Engineer: How does an antibody grip a site with so few side chains to hold? This copper chaperone from Streptomycetaceae offers a glycine-rich loop running into a helix, flanked by arginines.

The target sequence is MDEIRYTVQGGDRAGGAGGIRRSLARVDGVHEVTVDPGARTVTVRGSDVEGQQIRAALAEAGYAVVDAAPC

The starting Fv is VH: EVQLVESGGGLVQPGGSLRLSCAASGYSFSTGGIHWVRQAPGKGLEWIGGIGPSSGRTIFSPKFKGRFTISADTSKNTAYLQMNSLRAEDTAVYYCARRFELFEILYWGQGTLVTVSS VL: DIQMTQSPSSLSASVGDRVTITCRASSSVSSSALHWYQQKPGKAPKLLIYSASRLASGVPSRFSGSRSGTDFTLTISSLQPEDFATYYCQQGDSSSSLYTFGQGTKVEIK

Backbone model:
């Protein structure tokens, strides 16, 4: 798994893009996280990362995934 | 129109405690983070911490962890800053602010003054 | 934590002058996480520019923002009397402290 773009909804936690970065930084295999606040997209570049790990980390940050696409 | 109104500021002795309130209106309170930022007289802005109002989960600047706590009551659309073991250097205007979406932009209330003095 | 260092700390200028304020990040900050606020005496900060270069609603076009590397710049192309204020940059990209602010730049009009 190289690079996936997630579209997110929600935000029941204190943080926005910064909170997302914090949650994803704890996921093994994640190398880079790019957040586009206007598009509400989170692009994750990494190695051997399961999609459910990313979804769980985003949920921990208060965000639900509504779309996911390879880049 | 989004409004945030702080209250509960005043004069308190060193070692004392004080609870500040942030009453929110004009938006769905449960949908955005509420943050506390302070400004000592003639000084800059300093972030204290924030809360997700519905989940109750908090995040703090490392400097303030342990002395200050943040809570929210969604039935009253109000967030709180509990300050304990206050010192003279805690004298400041305390603002509450709402996070806008993912941008991490803050929209600010008017502030409430806390003076810690013998 | 990412430190934001503003320069200058204060300045005096005449109406009509071009004013430039710089905010330097101690490490990389995304443009989307860098914002500028205006604070007038006795008032709360008000959003001026977001995402390094985008004007907030109702902000006059004489205000602009730009980036070069870790330096972010706020420019007032023609200073007006109502621009007397202190200006702060803020980042929201840090993982340990969610937000940090520059120390402020006070603009005084002669």
């Amino acid at each position: 798994m190289d690079e996936i773009r997630y579209t997110v909804q929600g935000g029941d936690r204190a943080g926005g893009a910064g909170g997302i970065r914090r949650s994803l930084a704890r996921v093994d295999g994640v190398h880079e996280v790019t957040v586009d606040p206007g598009a509400r997209t989170v692009t994750v570049r990494g190695s051997d990362v399961e999609g459910q790990q990313i979804r769980a980390a985003l949920a921990e940050a208060g965000y639900a995934v509504v779309d996911a696409a390879p880049c | 129109e989004v409004q945030l109104v702080e209250s509960g500021g005043g004069l308190v002795q060193p070692g004392g405690s004080l609870r500040l309130s942030c009453a929110a209106s004009g938006y769905s309170f449960s949908t955005g983070g509420i943050h506390w930022v302070r400004q000592a007289p003639g000084k800059g802005l300093e972030w204290i911490g924030g809360i997700g109002p519905s989940s109750g989960r908090t995040i703090f600047s490392p400097k303030f962890k342990g002395r200050f706590t943040i809570s929210a009551d969604t039935s009253k659309n109000t967030a709180y800053l509990q300050m304990n073991s206050l010192r003279a250097e805690d004298t400041a205007v305390y603002y509450c602010a709402r996070r806008f979406e993912l941008f991490e932009i803050l929209y600010w209330g008017q502030g409430t003054l806390v003076t810690v003095s013998s | 934590d990412i430190q934001m260092t503003q320069s200058p700390s204060s300045l005096s200028a005449s109406v009509g002058d071009r004013v430039t304020i710089t905010c330097r990040a101690s490490s990389s900050v995304s443009s989307s996480a860098l914002h500028w606020y205006q604070q007038k005496p006795g008032k709360a900060p008000k959003l001026l520019i977001y995402s390094a270069s985008r004007l907030a609603s109702g902000v006059p076009s004489r205000f602009s923002g730009s980036r070069s590397g870790t330096d972010f710049t706020l420019t007032i192309s023609s200073l007006q009397p109502e621009d007397f204020a202190t200006y702060y940059c803020q980042q929201g990209d840090s993982s340990s402290s969610l937000y940090t602010f520059g120390q402020g730049t006070k603009v005084e009009i002669k």

Analyst: Such a site presents exposed backbone for hydrogen bonding, with charge around it. All structures and outcomes here are computed predictions, untested by experiment. Numbering runs sequentially along each chain.

Engineer: The first variant changes light Asp93 to Thr and light Leu98 to Val. Asp93 forms a salt bridge with target Arg21, and Leu98 rests on target Gly15 and Gly18. Improvement or liability?

Analyst: A large predicted liability, with no reliable pose. Losing the charge pair and shortening the leucine could both contribute.

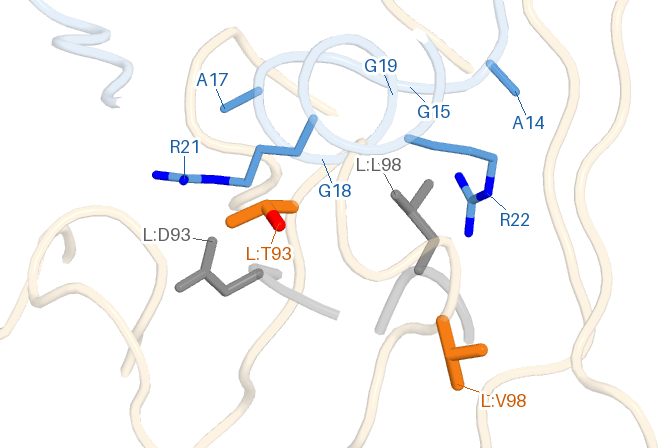
Light Asp93 to Thr and Leu98 to Val are overlaid on the earlier pose near target Gly18 and Arg21, with old side chains gray, new ones orange and the target blue. Here and below, any dashes link polar atoms that lie close in one sampled model; the text follows the consensus of the predictions, so the two can differ.

Engineer: How does light Ser96 to Gly with light Leu98 to Tyr compare with the start? Ser96 hydrogen-bonds through its backbone to target Arg22.

Analyst: It is predicted to outperform it by far, and becomes the current lead. Tyr98 covers target Gly15, Gly18 and Gly19 and hydrogen-bonds to the backbone of Gly16 and Gly19, while Gly96 only grazes Arg22. Heavy Arg99 gains a bond to target Gly15, and heavy Ile59 shifts from target Arg22 to Ala14. A flat, polar ring plausibly suits bare backbone, though Gly96 may share the credit.

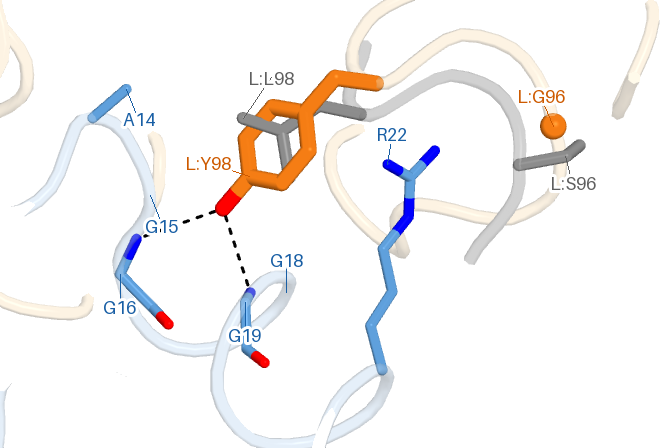
Light Leu98 to Tyr and Ser96 to Gly appear with target Gly15, Gly16, Gly19 and Arg22.

Engineer: Is heavy Ile51 to Val with heavy Leu102 to Ile worth it? Ile51 brushes target Ala14. Leu102 nestles against target Gly16, Pro37, Arg40 and Tyr63 and shares a backbone hydrogen bond with Ala17.

Analyst: Probably not; predicted binding falls steeply and the pose is uncertain. Isoleucine branches nearer the backbone, which may fit this niche poorly.

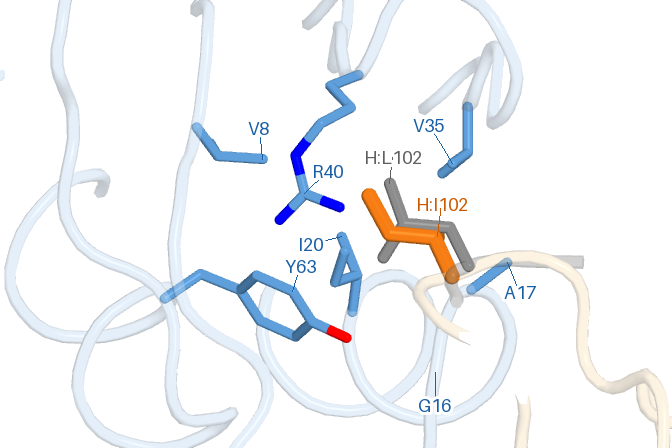
Heavy Leu102 to Ile is shown with target Ala17, Arg40 and Tyr63.

Engineer: Tag heavy Arg57 to Gln with light Ala33 to Ile as better, worse or tie. Arg57 lies against target Arg13, like charge beside like, and Ala33 skims target Arg21.

Analyst: Much worse in the prediction, without a dependable pose. Relieving repulsion sounds helpful, and the contacts don't explain the loss.

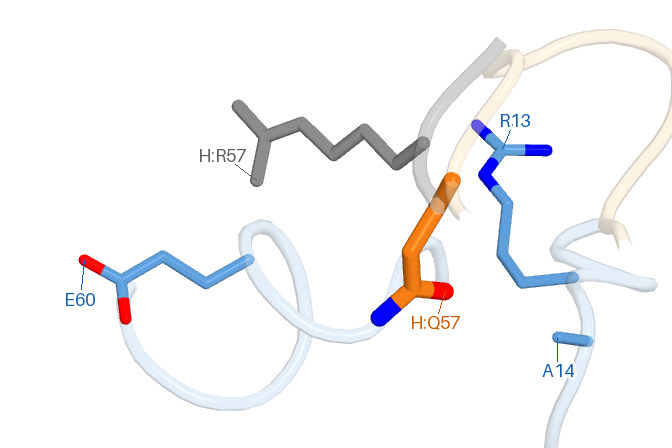
Heavy Arg57 to Gln appears with target Arg13 and Ala14.

Engineer: How do heavy Leu102 to Trp and light Gly92 to Gln affect recognition? Leu102 occupies its niche, and Gly92 just reaches target Gly18 and Arg21.

Analyst: Predicted recognition suffers badly, and no clear pose emerges. Both substitutions add bulk, so crowding is plausible.

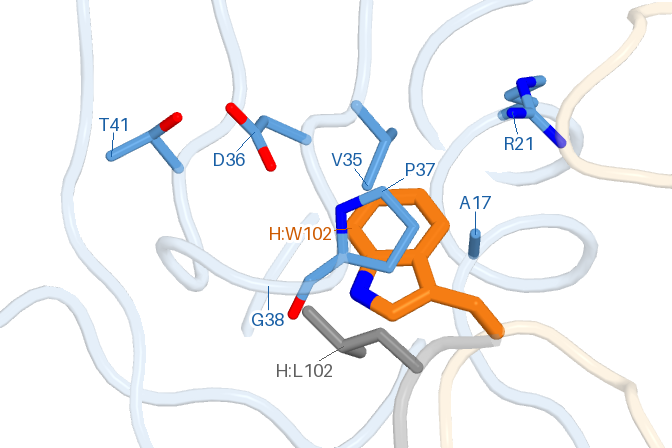
Heavy Leu102 to Trp is overlaid on the earlier pose near target Ala17 and Pro37.

Engineer: Take heavy Thr31 to Ser, Gly50 to His and Ile59 to Glu, with light Tyr98 to Trp. Thr31 grazes target Gly11, Gly50 and Ile59 border target Ala14, and Tyr98 binds the glycine stretch. Is binding gained or reduced?

Analyst: Greatly reduced in the model, with placement unresolved. Tryptophan lacks tyrosine's hydroxyl and histidine may crowd Ala14, but neither is isolated.

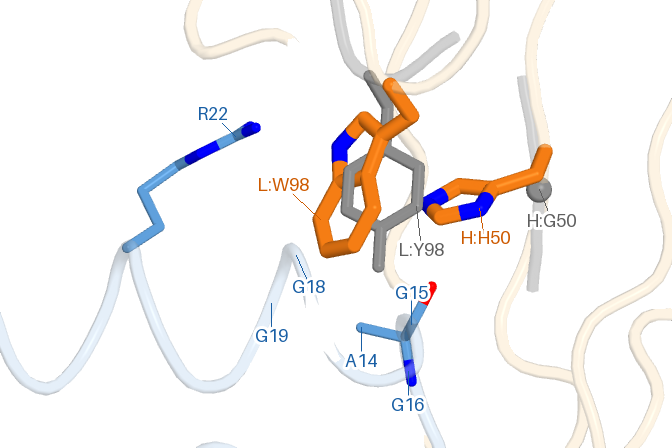
Light Tyr98 to Trp and heavy Gly50 to His appear with target Ala14, Gly16 and Gly19.

Engineer: Do heavy His35 to Val and Leu102 to Thr help or hurt? His35 touches target Ala14 and hydrogen-bonds to its backbone, while Leu102 meets target Pro37 and Tyr63.

Analyst: They are expected to hurt severely, leaving no trustworthy pose. Valine's side chain cannot make that bond, and threonine offers less nonpolar surface.

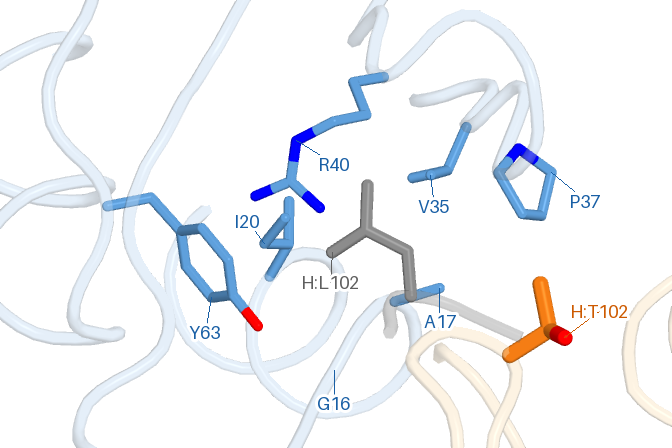
Heavy Leu102 to Thr is overlaid on the earlier pose near target Pro37 and Tyr63.

Engineer: How does heavy Arg57 to Gly with light Gly92 to Asn compare? The originals sit against target Arg13 and near target Arg21, respectively.

Analyst: Predicted affinity falls far short of the current lead. Asn92 gains a backbone hydrogen bond to Arg21, but Gly57 scarcely reaches the target. Heavy Ser55 loses contact with Arg13, and light Tyr98 loses its bonds to target Gly16 and Gly19. Those losses probably outweigh the gain.

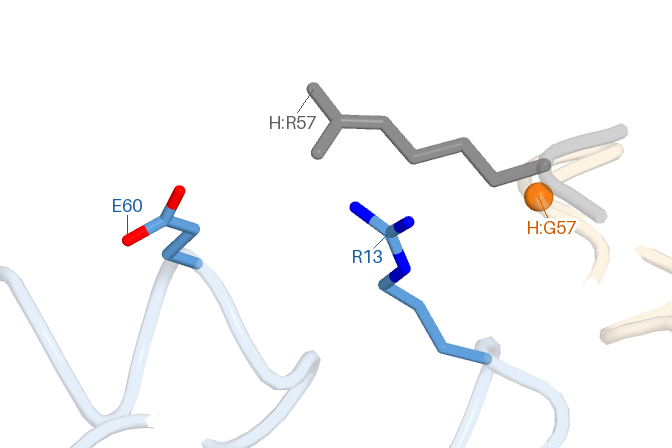
Heavy Arg57 to Gly is shown with target Arg13 and Glu60.

Engineer: Consider heavy Ser55 to Gln and Arg57 to Gln, with light Ala33 to Ile and Gly92 to Ser. Ser55 touches target Asp12 and Arg13 and bonds to Asp12's backbone. Arg57 adjoins Arg13, and both light residues graze target Arg21. Worth it?

Analyst: Probably, yes. A gain is predicted, and all four enter the current lead. Gln55 hydrogen-bonds to Asp12. Gln57 keeps contact with Arg13 without the repulsion and bonds to target Ala14's backbone. Ile33 and Ser92 make only faint contact. Neutral amides seem suited to this mixed-charge loop, but Gln57 and Ile33 fared badly as a pair, so their value apparently depends on Gln55, Ser92 or both.

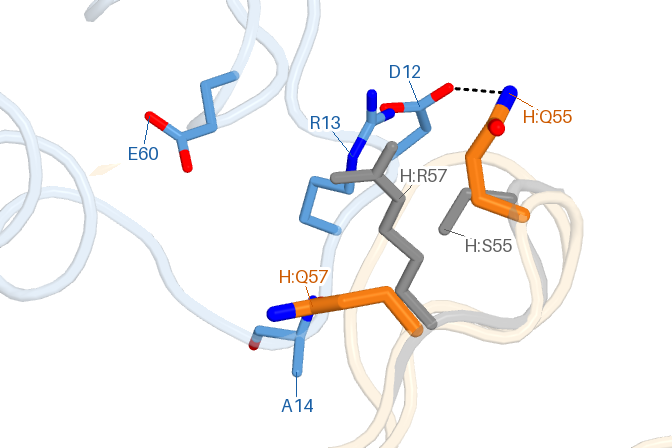
Heavy Ser55 to Gln and Arg57 to Gln appear with target Asp12, Arg13 and Ala14.

Engineer: Better, worse or tie for heavy Arg99 to Lys with heavy Glu101 to Asp? Arg99 hydrogen-bonds to the backbone of target Gly11, Arg13, Ala14 and Gly15, and Glu101 pairs with target Arg40.

Analyst: Far worse, as computed, and the pose is doubtful. Both charges survive, so geometry likely matters: lysine has fewer hydrogen-bond donors, and aspartate has less reach.

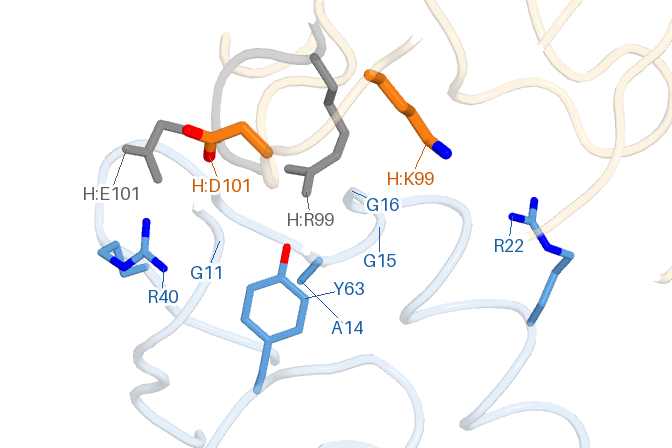
Heavy Arg99 to Lys and Glu101 to Asp appear with target Gly11, Ala14 and Arg40.

Engineer: What happens to recognition with heavy Gly50 to His and Ile59 to Leu, plus light Asp93 to Gly and Ser97 to Tyr? The heavy pair borders target Ala14, Asp93 pairs with target Arg21, and Ser97 brushes target Arg22.

Analyst: Modelled recognition drops sharply, with no settled pose. Removing the acid or adding bulk beside Ala14 could be responsible.

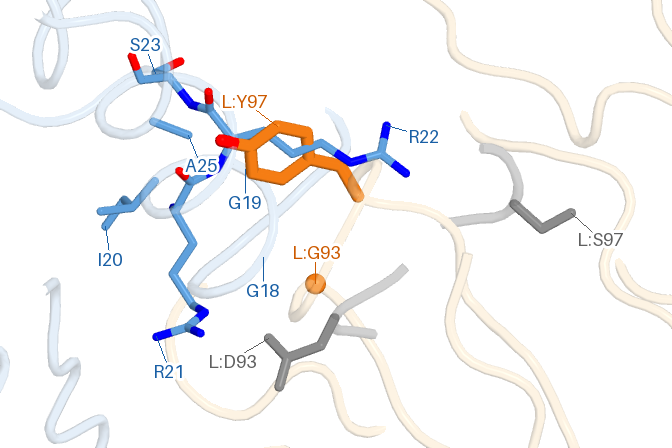
Light Ser97 to Tyr and Asp93 to Gly are overlaid on the earlier pose near target Arg21 and Arg22.

Engineer: Is binding gained or reduced with heavy Gly50 to Lys and Arg99 to Lys, plus light Ser30 to Pro and Ser94 to His? Gly50 and Arg99 face the target loop, Ser30 skims target Arg21, and Ser94's backbone bonds to target Arg22.

Analyst: Heavily reduced in the prediction, which cannot place the antibody reliably. Lysine may again be unable to reproduce arginine's bonds.

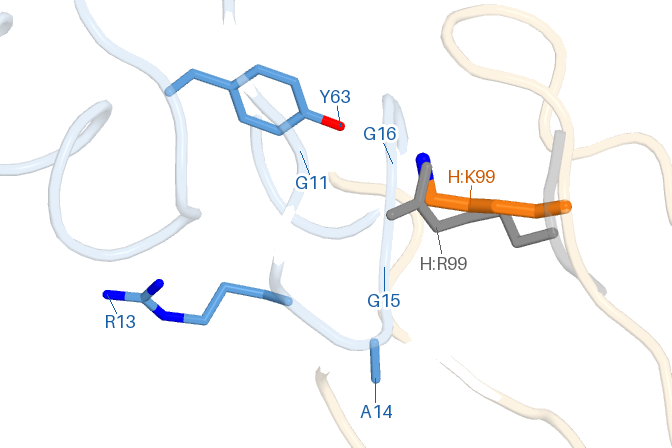
Heavy Arg99 to Lys is overlaid on the earlier pose near target Gly11, Arg13 and Gly15.

Engineer: Are heavy Gln55 to Tyr, Arg99 to Ile and Leu102 to Ile, with light Tyr98 to Asp, an improvement or a liability? Gln55 binds target Asp12, and the others surround the glycine stretch.

Analyst: A major predicted liability, lacking a credible pose. Several hydrogen-bonding side chains change at once, so the cause cannot be narrowed down.

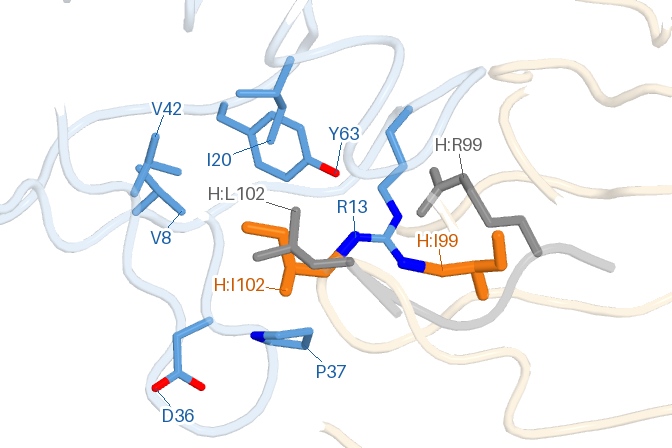
Heavy Leu102 to Ile and Arg99 to Ile appear with target Arg13, Pro37 and Tyr63.

Engineer: How does heavy Gly50 to Lys with heavy Glu104 to Leu compare? Gly50 is near target Ala14, and Glu104 bonds to the backbone of target Gly16, Ala17 and Gly18.

Analyst: Expected affinity is far below the current lead's, and the pose is unresolved. Glutamate probably caps the backbone NH groups at the helix start, which leucine cannot do. Lys50 may also crowd the loop.

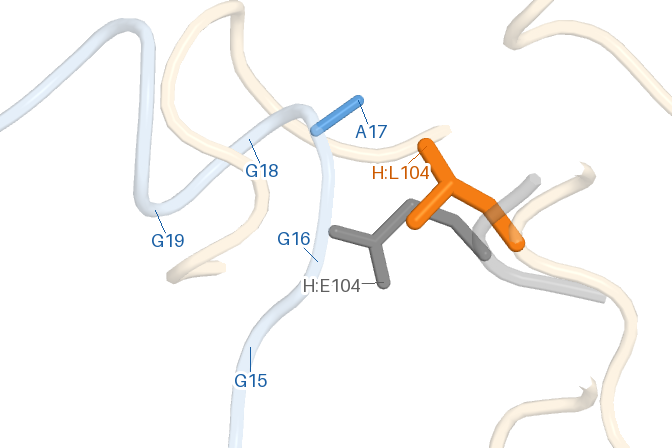
Heavy Glu104 to Leu is overlaid on the earlier pose near target Gly16, Ala17 and Gly18.

Engineer: Is it worth changing heavy Gly32 to Phe, Gly52 to Leu and Arg99 to Glu, with light Gly96 to Arg? The heavy glycines graze the target loop that Arg99 binds, and Gly96's backbone now bonds to target Arg22.

Analyst: Probably not; a large fall is predicted, with no convincing pose. Glutamate cannot donate arginine's hydrogen bonds, and Arg96 may repel Arg22.

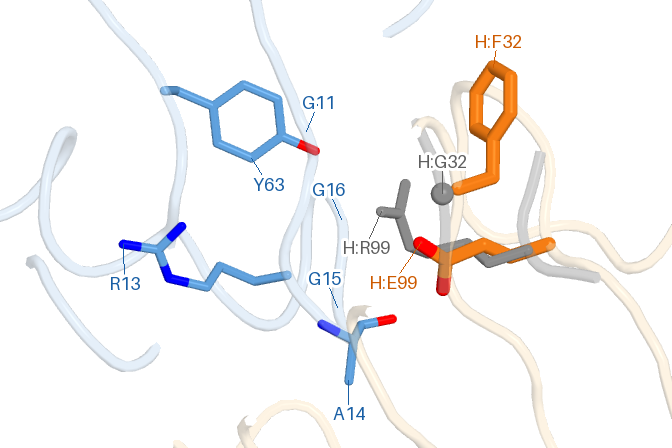
Heavy Arg99 to Glu and Gly32 to Phe are overlaid on the earlier pose near target Gly11 and Arg13.

Engineer: Tag heavy Thr31 to Ser, Gly50 to Glu and Leu102 to Ile, with light Asp93 to Tyr. Thr31 and Gly50 brush target Gly11 and Ala14, Leu102 fills its niche, and Asp93 pairs with target Arg21.

Analyst: Much worse by prediction, with placement uncertain. Added bulk, altered branching and the missing salt bridge are all possible causes.

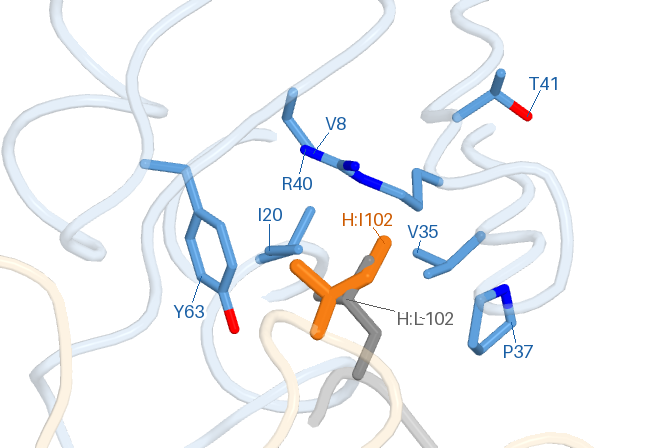
Heavy Leu102 to Ile is shown with target Pro37, Arg40 and Tyr63.

Engineer: Which design comes out best?

Analyst: The one carrying heavy Gln55 and Gln57 with light Ile33, Ser92, Gly96 and Tyr98. It has a confidently modelled interface and is predicted to bind far better than the start.

Its sequence is VH: EVQLVESGGGLVQPGGSLRLSCAASGYSFSTGGIHWVRQAPGKGLEWIGGIGPSQGQTIFSPKFKGRFTISADTSKNTAYLQMNSLRAEDTAVYYCARRFELFEILYWGQGTLVTVSS VL: DIQMTQSPSSLSASVGDRVTITCRASSSVSSSILHWYQQKPGKAPKLLIYSASRLASGVPSRFSGSRSGTDFTLTISSLQPEDFATYYCQQSDSSGSYYTFGQGTKVEIK

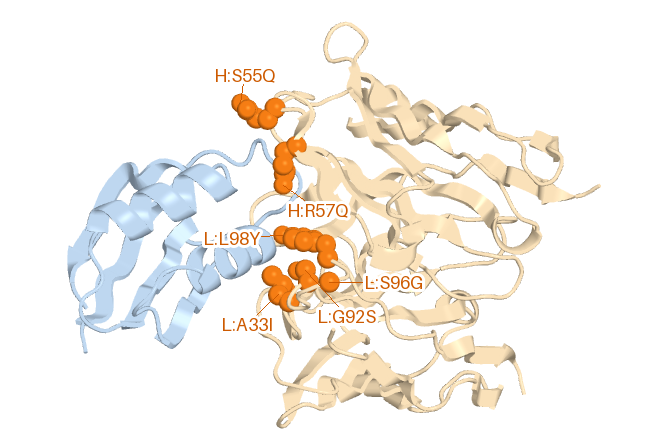
The final complex shows the target in pale blue, the binder in pale orange and the substituted side chains as orange spheres.

Engineer: What does this target want from a binder?

Analyst: The predictions favor side chains that satisfy its exposed backbone: heavy His35 and Arg99 along the loop, heavy Glu104 at the helix start, and light Tyr98 over the glycines. They favor acids at heavy 101 and light 93, facing target Arg40 and Arg21, and leucine at heavy 102 beside target Pro37 and Tyr63. Glutamines at heavy 55 and 57 suit the edge around target Asp12 and Arg13, at least alongside light Ile33 and Ser92.

They argue against bulk at heavy Gly50, removing those acids, and even conservative swaps at heavy Arg99 or Leu102. Every variant combines substitutions, so each single-position preference remains an inference.